Client: A glutamate sits on a helix of this site, between an arginine and an aspartate. The target is a TauD/TfdA family dioxygenase from Alphaproteobacteria, and the binder is a nanobody.

Target: MELSHRMRPCRYVVLGCLDPGVPPVATTLLDRHTVNFSPNERALLRSAAVLVRSGRRSFYSTFLPEGEEYLRFDVGCMEAVDDRGREAIRMLEDRLAQSSPVEHHWQTGEILVIDNWRALHGRARTGVAVGRRLLRIMIDG

Starting nanobody: QLQLVESGGGLVQAGGSMRLSCAASRNVENFAMGWHRQAPGKQRELVAKIRRGDTDYADSVKGRFTISRDNTKNTVYLQMNSLKVEDTAVYYCAAIIEVIGYEYWGQGTQVTVSS

A model of the two together, with the target as the first chain:
């Protein structure tokens, strides 16, 4: 899931493919509602505190707001501050690693609009995809 | 915090074999696990990947390298046979959460293949 450094993540991410790359690399998508968190797991996500780094500024948040409009999880900018936060991160890592995302295979000129509050997204493989070029636009909700 | 530690690298003659191990600090059964390598002056490249038993290999190593895992030991292996001088590189283990595009990396282990 692509999180902004803002207090609320962007609502939509728009990706436009200029070049799928060699080898081509798909975008992965997962509807977070298919993860089927248990009531205890959801309670952990609502209550566990994390420090979110946003440039020189930081703020505390949880992973799942009370209304559950979005799921905040971005390993690059979120830091657990206690054992409960570390437990939440481990649980998320395990549940997401066992999930089966849908792959979107790019052709030049395609546009994908992602509901960033609903879907997690990433890359289907690691390493260098020579020439891969996706334009990205973030739209606030 | 998931930690990965590679071992098993070293010096080997061309045509020889070597097995690399990647020990994870906790269960990685559900992760996609991969081996990457970086030769001097080159970009890091994927060598082999395993997810749930499905394997994938770079063309340059197909038929020579085999990735496997032992979930009871939280360990992933790379068996390298028929080694060539061009296989000389630092080999890295990675654990991947593909749905969010995040990777945990080991420190690397040097493999040097002498002619």
């Amino acid at each position: 899931m692509e999180l902004s450094h803002r207090m609320r993540p962007c609502r939509y991410v728009v990706l436009g493919c200029l070049d799928p790359g060699v080898p081509p690399v798909a975008t992965t998508l997962l509807d977070r509602h298919t993860v089927n968190f248990s009531p205890n797991e959801r309670a952990l996500l609502r209550s566990a505190a994390v420090l979110v780094r946003s440039g020189r500024r930081s703020f505390y948040s949880t992973f799942l707001p009370e209304g559950e409009e979005y799921l905040r999880f971005d390993v690059g900018c979120m830091e657990a501050v206690d054992d409960r936060g570390r437990e939440a991160i481990r649980m998320l890592e395990d549940r997401l690693a066992q999930s089966s995302p849908v792959e979107h295979h790019w052709q030049t000129g395609e546009i994908l609009v992602i509901d960033n509050w609903r879907a997690l997204h990433g890359r289907a493989r690691t390493g260098v995809a020579v020439g891969r070029r996706l334009l990205r636009i973030m739209i606030d909700g | 915090q998931l930690q990965l530690v590679e071992s098993g690298g070293g010096l080997v003659q061309a045509g020889g074999s070597m097995r690399l191990s990647c020990a994870a600090s906790r269960n990685v059964e559900n992760f996609a696990m991969g081996w990457h390598r970086q030769a001097p002056g080159k970009q890091r490249e994927l060598v082999a990947k395993i997810r749930r038993g499905d394997t994938d290999y770079a063309d340059s190593v197909k038929g020579r390298f085999t990735i496997s895992r032992d979930n009871t030991k939280n360990t992933v292996y790379l068996q390298m046979n028929s080694l060539k001088v061009e296989d000389t590189a630092v080999y890295y283990c990675a654990a991947i959460i593909e749905v969010i595009g995040y990777e945990y990396w080991g420190q690397g282990t040097q493999v040097t293949v002498s002619s």

How do they meet?

Consultant: Every structure and binding effect here comes from computation, not experiment. Numbering each chain sequentially, that glutamate is target Glu93. Its helix faces the nanobody's CDR1 loop, while CDR3 reaches both the helix and nearby strands and loops. Each variant is compared with the reference, the best design so far.

Client: Imagine swapping binder arginine 26 to tryptophan and phenylalanine 31 to isoleucine. How would affinity compare?

Consultant: Predicted affinity is far lower. Arg26 forms salt bridges with target Glu93 and Asp94, and Phe31 rests on target Ala97. The variant cannot be placed reliably, and the swaps' effects cannot be separated here.

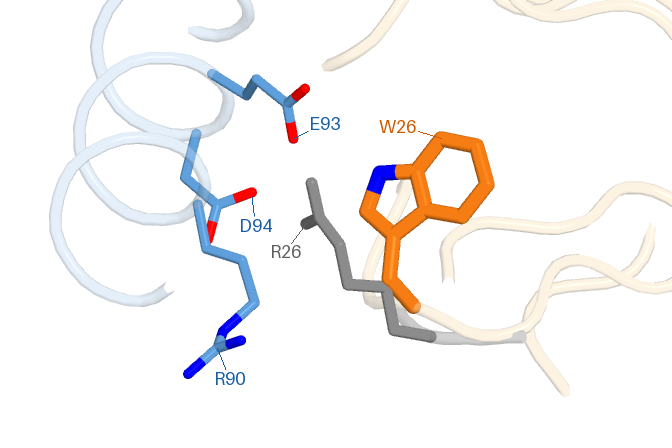
Arginine 26 (gray) to tryptophan (orange), overlaid on the earlier pose, with target Arg90, Glu93 and Asp94 (blue). Throughout, dashed lines are the polar contacts of just the one model drawn; a bond that most other predictions lack is treated as absent in the text.

Client: Weaker or stronger with arginine 26 to histidine?

Consultant: Weaker, in the prediction. Histidine still leans on target Arg90 and hydrogen-bonds to Glu93, but the salt bridges go. A shorter, mostly neutral side chain probably suits this acidic pair less.

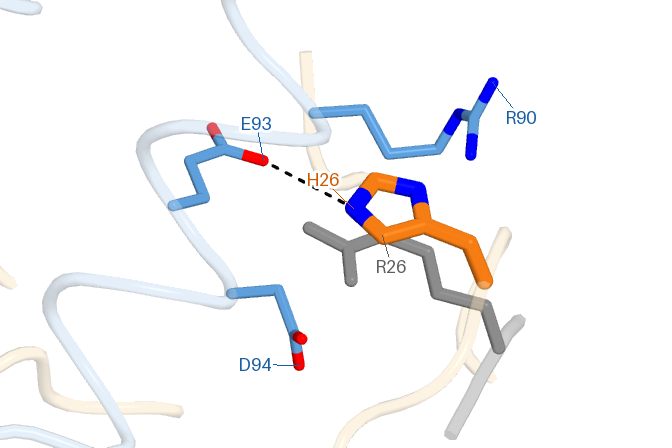
Arginine 26 to histidine, beside target Arg90, Glu93 and Asp94.

Client: Does asparagine 30 to tyrosine, with arginine 51 to lysine, gain or lose affinity?

Consultant: It gains predicted affinity and becomes the reference. Tyr30 lies against target Ala97 and Gln98, as asparagine does, while Lys51 gives up a hydrogen bond to the target's Ser99 backbone. The ring may cover the helix better, but neither swap can take sole credit.

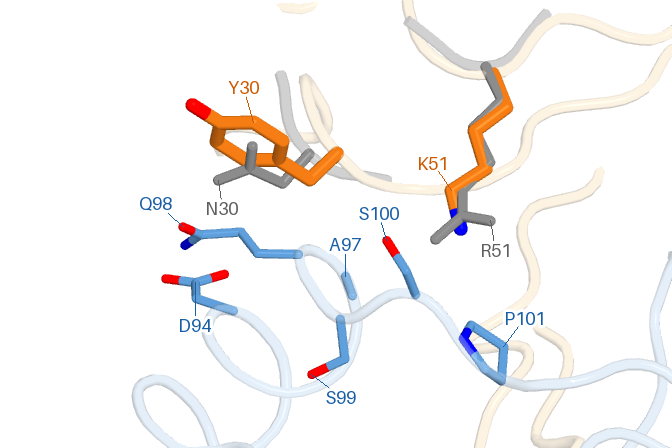
Asparagine 30 to tyrosine and arginine 51 to lysine, near target Ala97, Gln98 and Ser99.

Client: How would arginine 26 to asparagine compare?

Consultant: Much lower in modelled affinity. Asparagine only grazes target Arg90, apparently lacking the reach and charge to pair with Glu93 and Asp94.

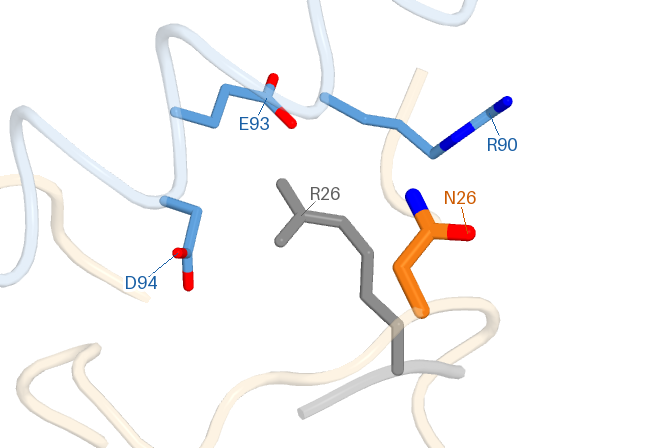
Arginine 26 to asparagine, with target Arg90, Glu93 and Asp94.

Client: Weaker or stronger with tyrosine 102 to tryptophan?

Consultant: Weaker, as computed. The larger ring keeps target Val75 and adds Gly76, so the contacts do not explain the loss.

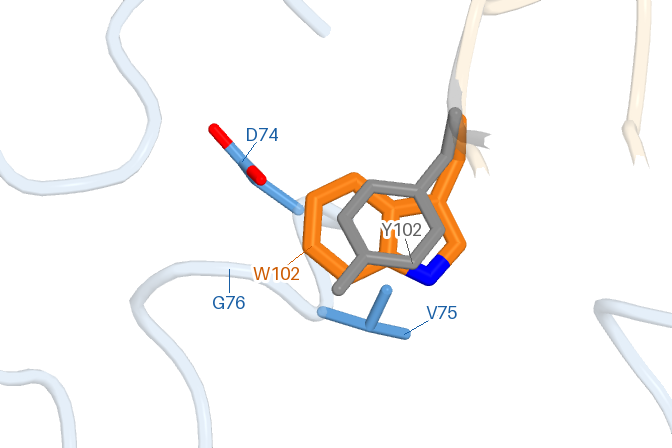
Tyrosine 102 to tryptophan, near target Val75 and Gly76.

Client: Is tyrosine 30 back to asparagine, with tyrosine 102 to leucine, a gain or a loss?

Consultant: A predicted loss. Asn30 keeps the helix contacts and hydrogen-bonds to target Asp94, which loses its salt bridge with binder Arg26. Leu102 touches target Val75 and Glu93. The lost bridge may matter, but either swap could be responsible.

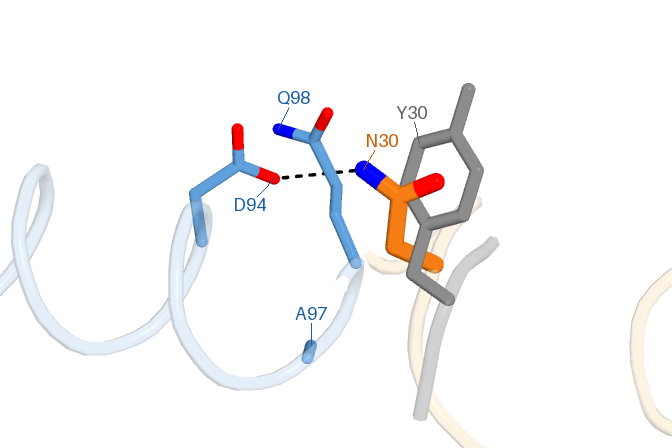
Tyrosine 30 to asparagine, with target Asp94, Ala97 and Gln98.

Client: Suppose the only swap is glutamate 98 to glutamine. How does that compare?

Consultant: Predicted affinity is higher, making this the reference. The binder's glutamate sits near target Glu103, a like charge. Glutamine presumably relieves that repulsion. It also keeps the backbone's hydrogen bonds to target Thr28 and Arg123, and adds one to the backbone of Ala124.

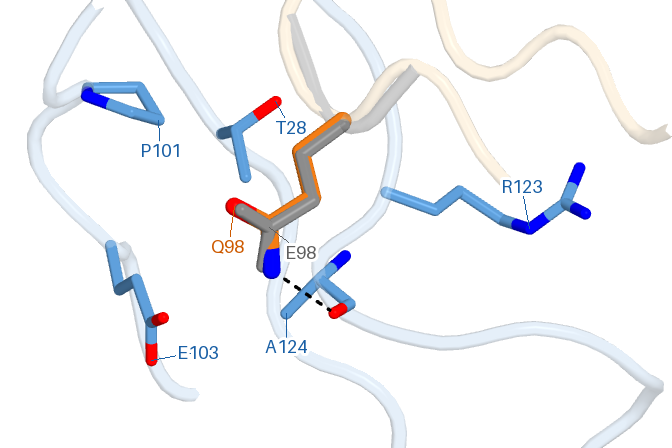
Glutamate 98 to glutamine, among target Thr28, Glu103, Arg123 and Ala124.

Client: Tyrosine 104 to asparagine: weaker or stronger?

Consultant: Far weaker, by prediction. Tyrosine hydrogen-bonds to target Glu93, whereas asparagine, probably too short, holds no lasting contact. Binder His36 also lets go of target Thr126.

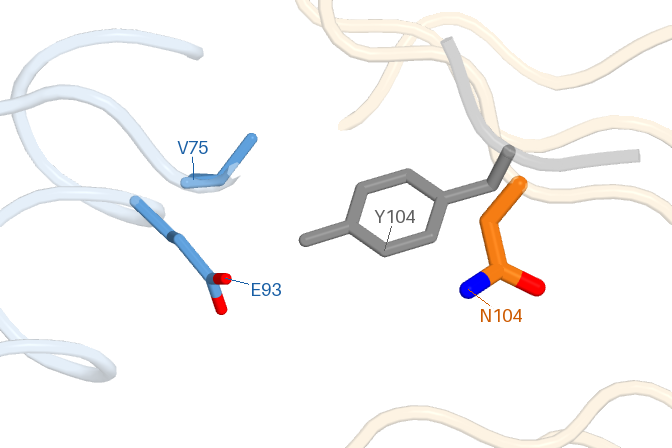
Tyrosine 104 to asparagine, with target Val75 and Glu93.

Client: Does valine 99 to asparagine gain or lose affinity?

Consultant: It loses a great deal in the model. Valine nestles among target Leu30, Leu96 and Pro101. Asparagine finds hydrogen bonds to target Thr28 and Ser99 but leaves the leucines, and the binder shifts. This hydrophobic patch seems to suit a polar amide poorly.

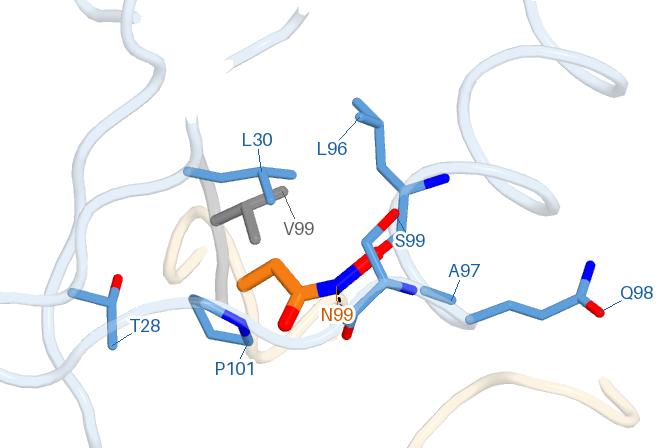
Valine 99 to asparagine, near target Leu30, Leu96, Ser99 and Pro101.

Client: How would a variant with glutamine 98 to tyrosine compare?

Consultant: Its expected affinity is lower. The ring lies against target Ala124 and Arg125, but the hydrogen bonds to the Arg123 and Ala124 backbones disappear. The added packing apparently cannot replace them.

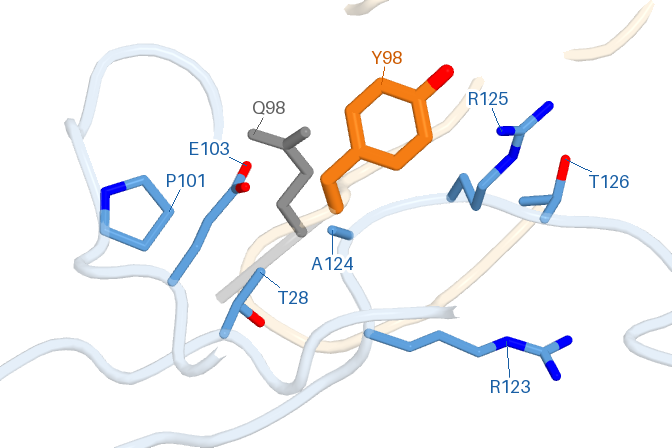
Glutamine 98 to tyrosine, beside target Arg123, Ala124 and Arg125.

Client: Weaker or stronger with arginine 26 to lysine plus isoleucine 96 to tyrosine?

Consultant: Much weaker, as modelled. Lysine preserves the bridges to target Glu93 and Asp94. Isoleucine touches target Arg123, Arg125 and Thr126, while tyrosine keeps only Thr126. The ring may be too bulky, though lysine could share the blame.

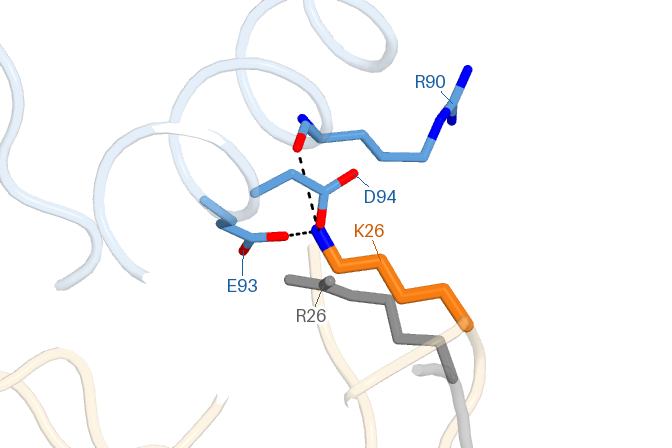
Arginine 26 to lysine, with target Arg90, Glu93 and Asp94.

Client: Does arginine 26 to tyrosine, with alanine 95 to leucine, gain or lose?

Consultant: It loses predicted affinity heavily. The nanobody docks differently: Tyr26 leaves the acidic pair for target Arg53 and the stretch from Val75 to Glu79. Binder position 95 goes from brushing target Thr126 to resting on Val75. Neither swap is isolated.

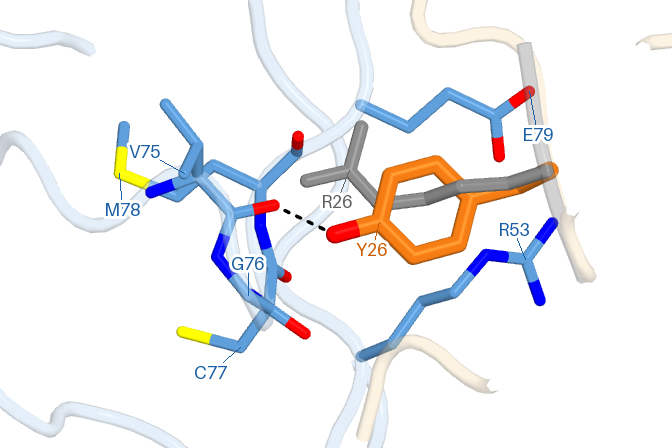
Arginine 26 to tyrosine, with the old binder overlaid on the new pose, near target Arg53 and Val75 to Glu79.

Client: Imagine arginine 26 to tryptophan alone. Where would affinity stand?

Consultant: Far below the reference, by prediction. No dependable pose emerges, even with binder Phe31 intact. An uncharged ring cannot form arginine's salt bridges, which likely help position the nanobody.

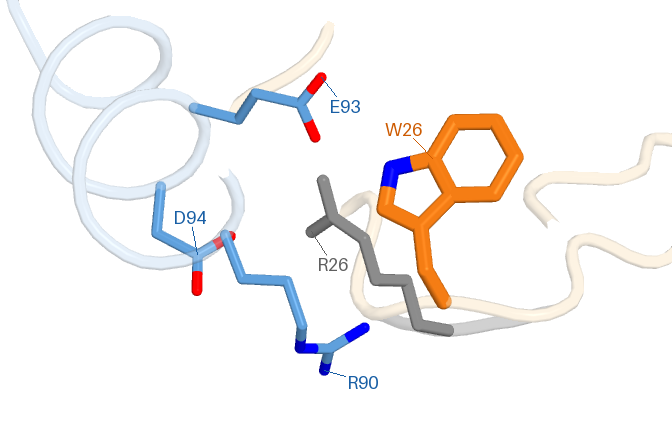
Arginine 26 to tryptophan, overlaid on the earlier pose, with target Arg90, Glu93 and Asp94.

Client: Weaker or stronger with isoleucine 100 to glutamate and tyrosine 104 to histidine?

Consultant: It is predicted to be weaker. Glu100 trades contact with target Phe73 for Leu120 and hydrogen bonds to the His121 backbone. His104 lacks tyrosine's bond to target Glu93, echoing the asparagine variant, although both swaps may contribute.

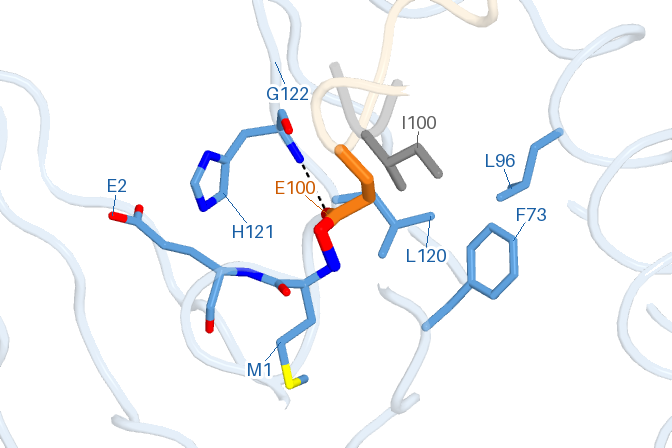
Isoleucine 100 to glutamate, near target Phe73, Leu120 and His121.

Client: Does isoleucine 96 to leucine gain or lose affinity?

Consultant: It gains in the model and becomes the reference. Leucine touches the same target residues, Arg123, Arg125 and Thr126, while the backbone of binder Gly101 adds a hydrogen bond to Arg123. Moving the side chain's branch point may let CDR3 settle better.

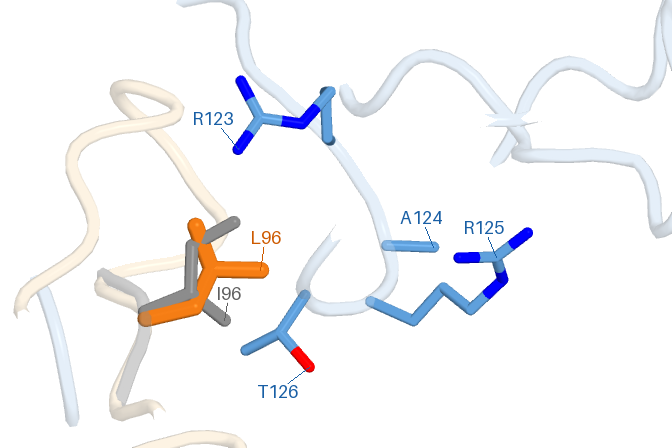
Isoleucine 96 to leucine, against target Arg123, Arg125 and Thr126.

Client: How would tyrosine 30 to leucine compare?

Consultant: Computed affinity is lower. Both side chains meet target Ala97 and Gln98, so the contacts leave this unexplained. Perhaps a flat ring covers that surface better.

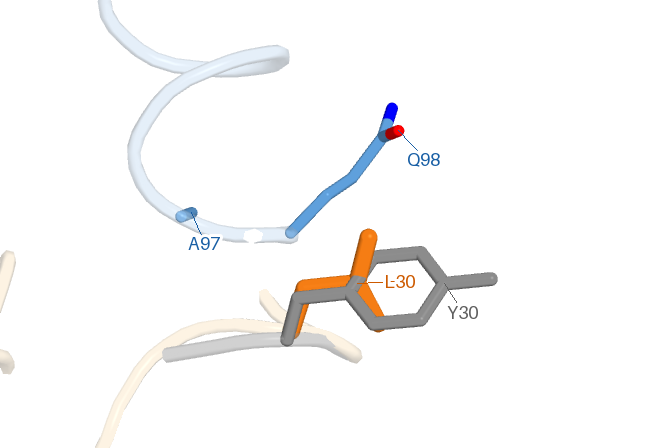
Tyrosine 30 to leucine, beside target Ala97 and Gln98.

Client: Valine 99 to isoleucine: weaker or stronger?

Consultant: Weaker, in the prediction. Isoleucine keeps target Leu30, Leu96 and Leu120 and reaches further neighbors, but loses Pro101 and the backbone hydrogen bond with His121. Even one extra carbon may nudge the loop out of register.

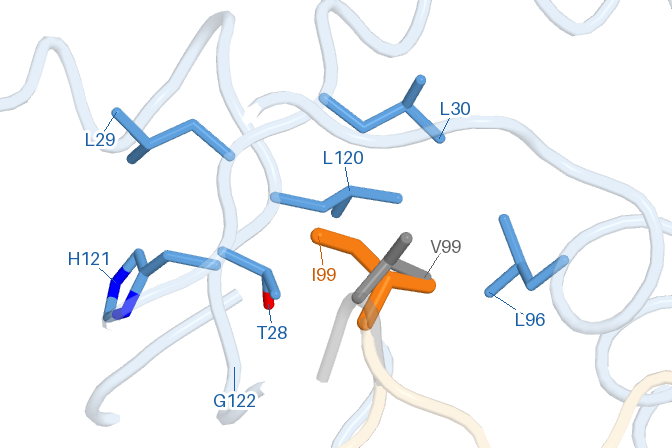
Valine 99 to isoleucine, among target Leu30, Leu96, Leu120 and His121.

Client: Is alanine 32 to proline a gain or a loss?

Consultant: A large predicted loss. Alanine only skims target Ala124 and Thr126, and proline makes no stable contact, so the effect is probably indirect. Proline restricts the backbone and removes an amide hydrogen, which could disturb neighboring loops. Binder Ile97 does lose touch with target Leu96.

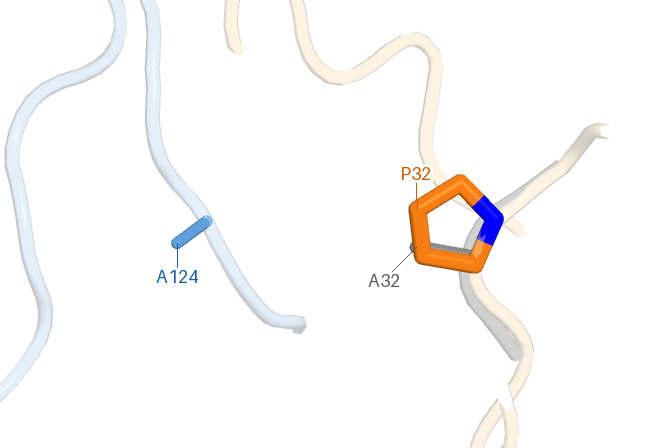
Alanine 32 to proline, near target Ala124.

Client: Which design comes out best?

Consultant: The one carrying asparagine 30 to tyrosine, arginine 51 to lysine, isoleucine 96 to leucine and glutamate 98 to glutamine. Its predicted binding is far better than the start's, with a confidently modelled interface.

Its sequence: QLQLVESGGGLVQAGGSMRLSCAASRNVEYFAMGWHRQAPGKQRELVAKIKRGDTDYADSVKGRFTISRDNTKNTVYLQMNSLKVEDTAVYYCAALIQVIGYEYWGQGTQVTVSS

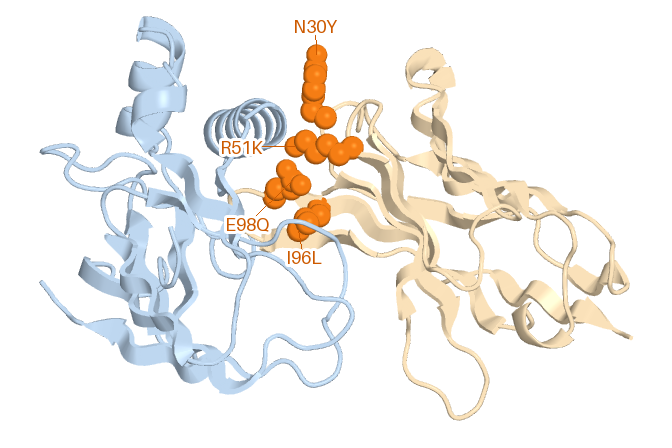
The final complex, with the target pale blue, the binder pale orange and side chains that differ from the start as orange spheres.

Client: So what does this target want from a binder?

Consultant: At the helix, the predictions favor a long, positive side chain, binder Arg26, bridging target Glu93 and Asp94, with binder Tyr104 also reaching Glu93. They prefer tyrosine at binder position 30, over target Ala97 and Gln98, and at 102, against target Val75.

Within CDR3, they favor a compact hydrophobic valine at 99 among the target's leucines, a neutral, hydrogen-bonding glutamine at 98 near target Glu103, and leucine at 96 against target Arg123, Arg125 and Thr126.

On the binder, they disfavor neutral or aromatic replacements at 26, shorter side chains at 104, a negative charge or ring at 98, added polarity or bulk at 99, tryptophan at 102 and proline at 32. Touching more of the target does not by itself improve predicted binding.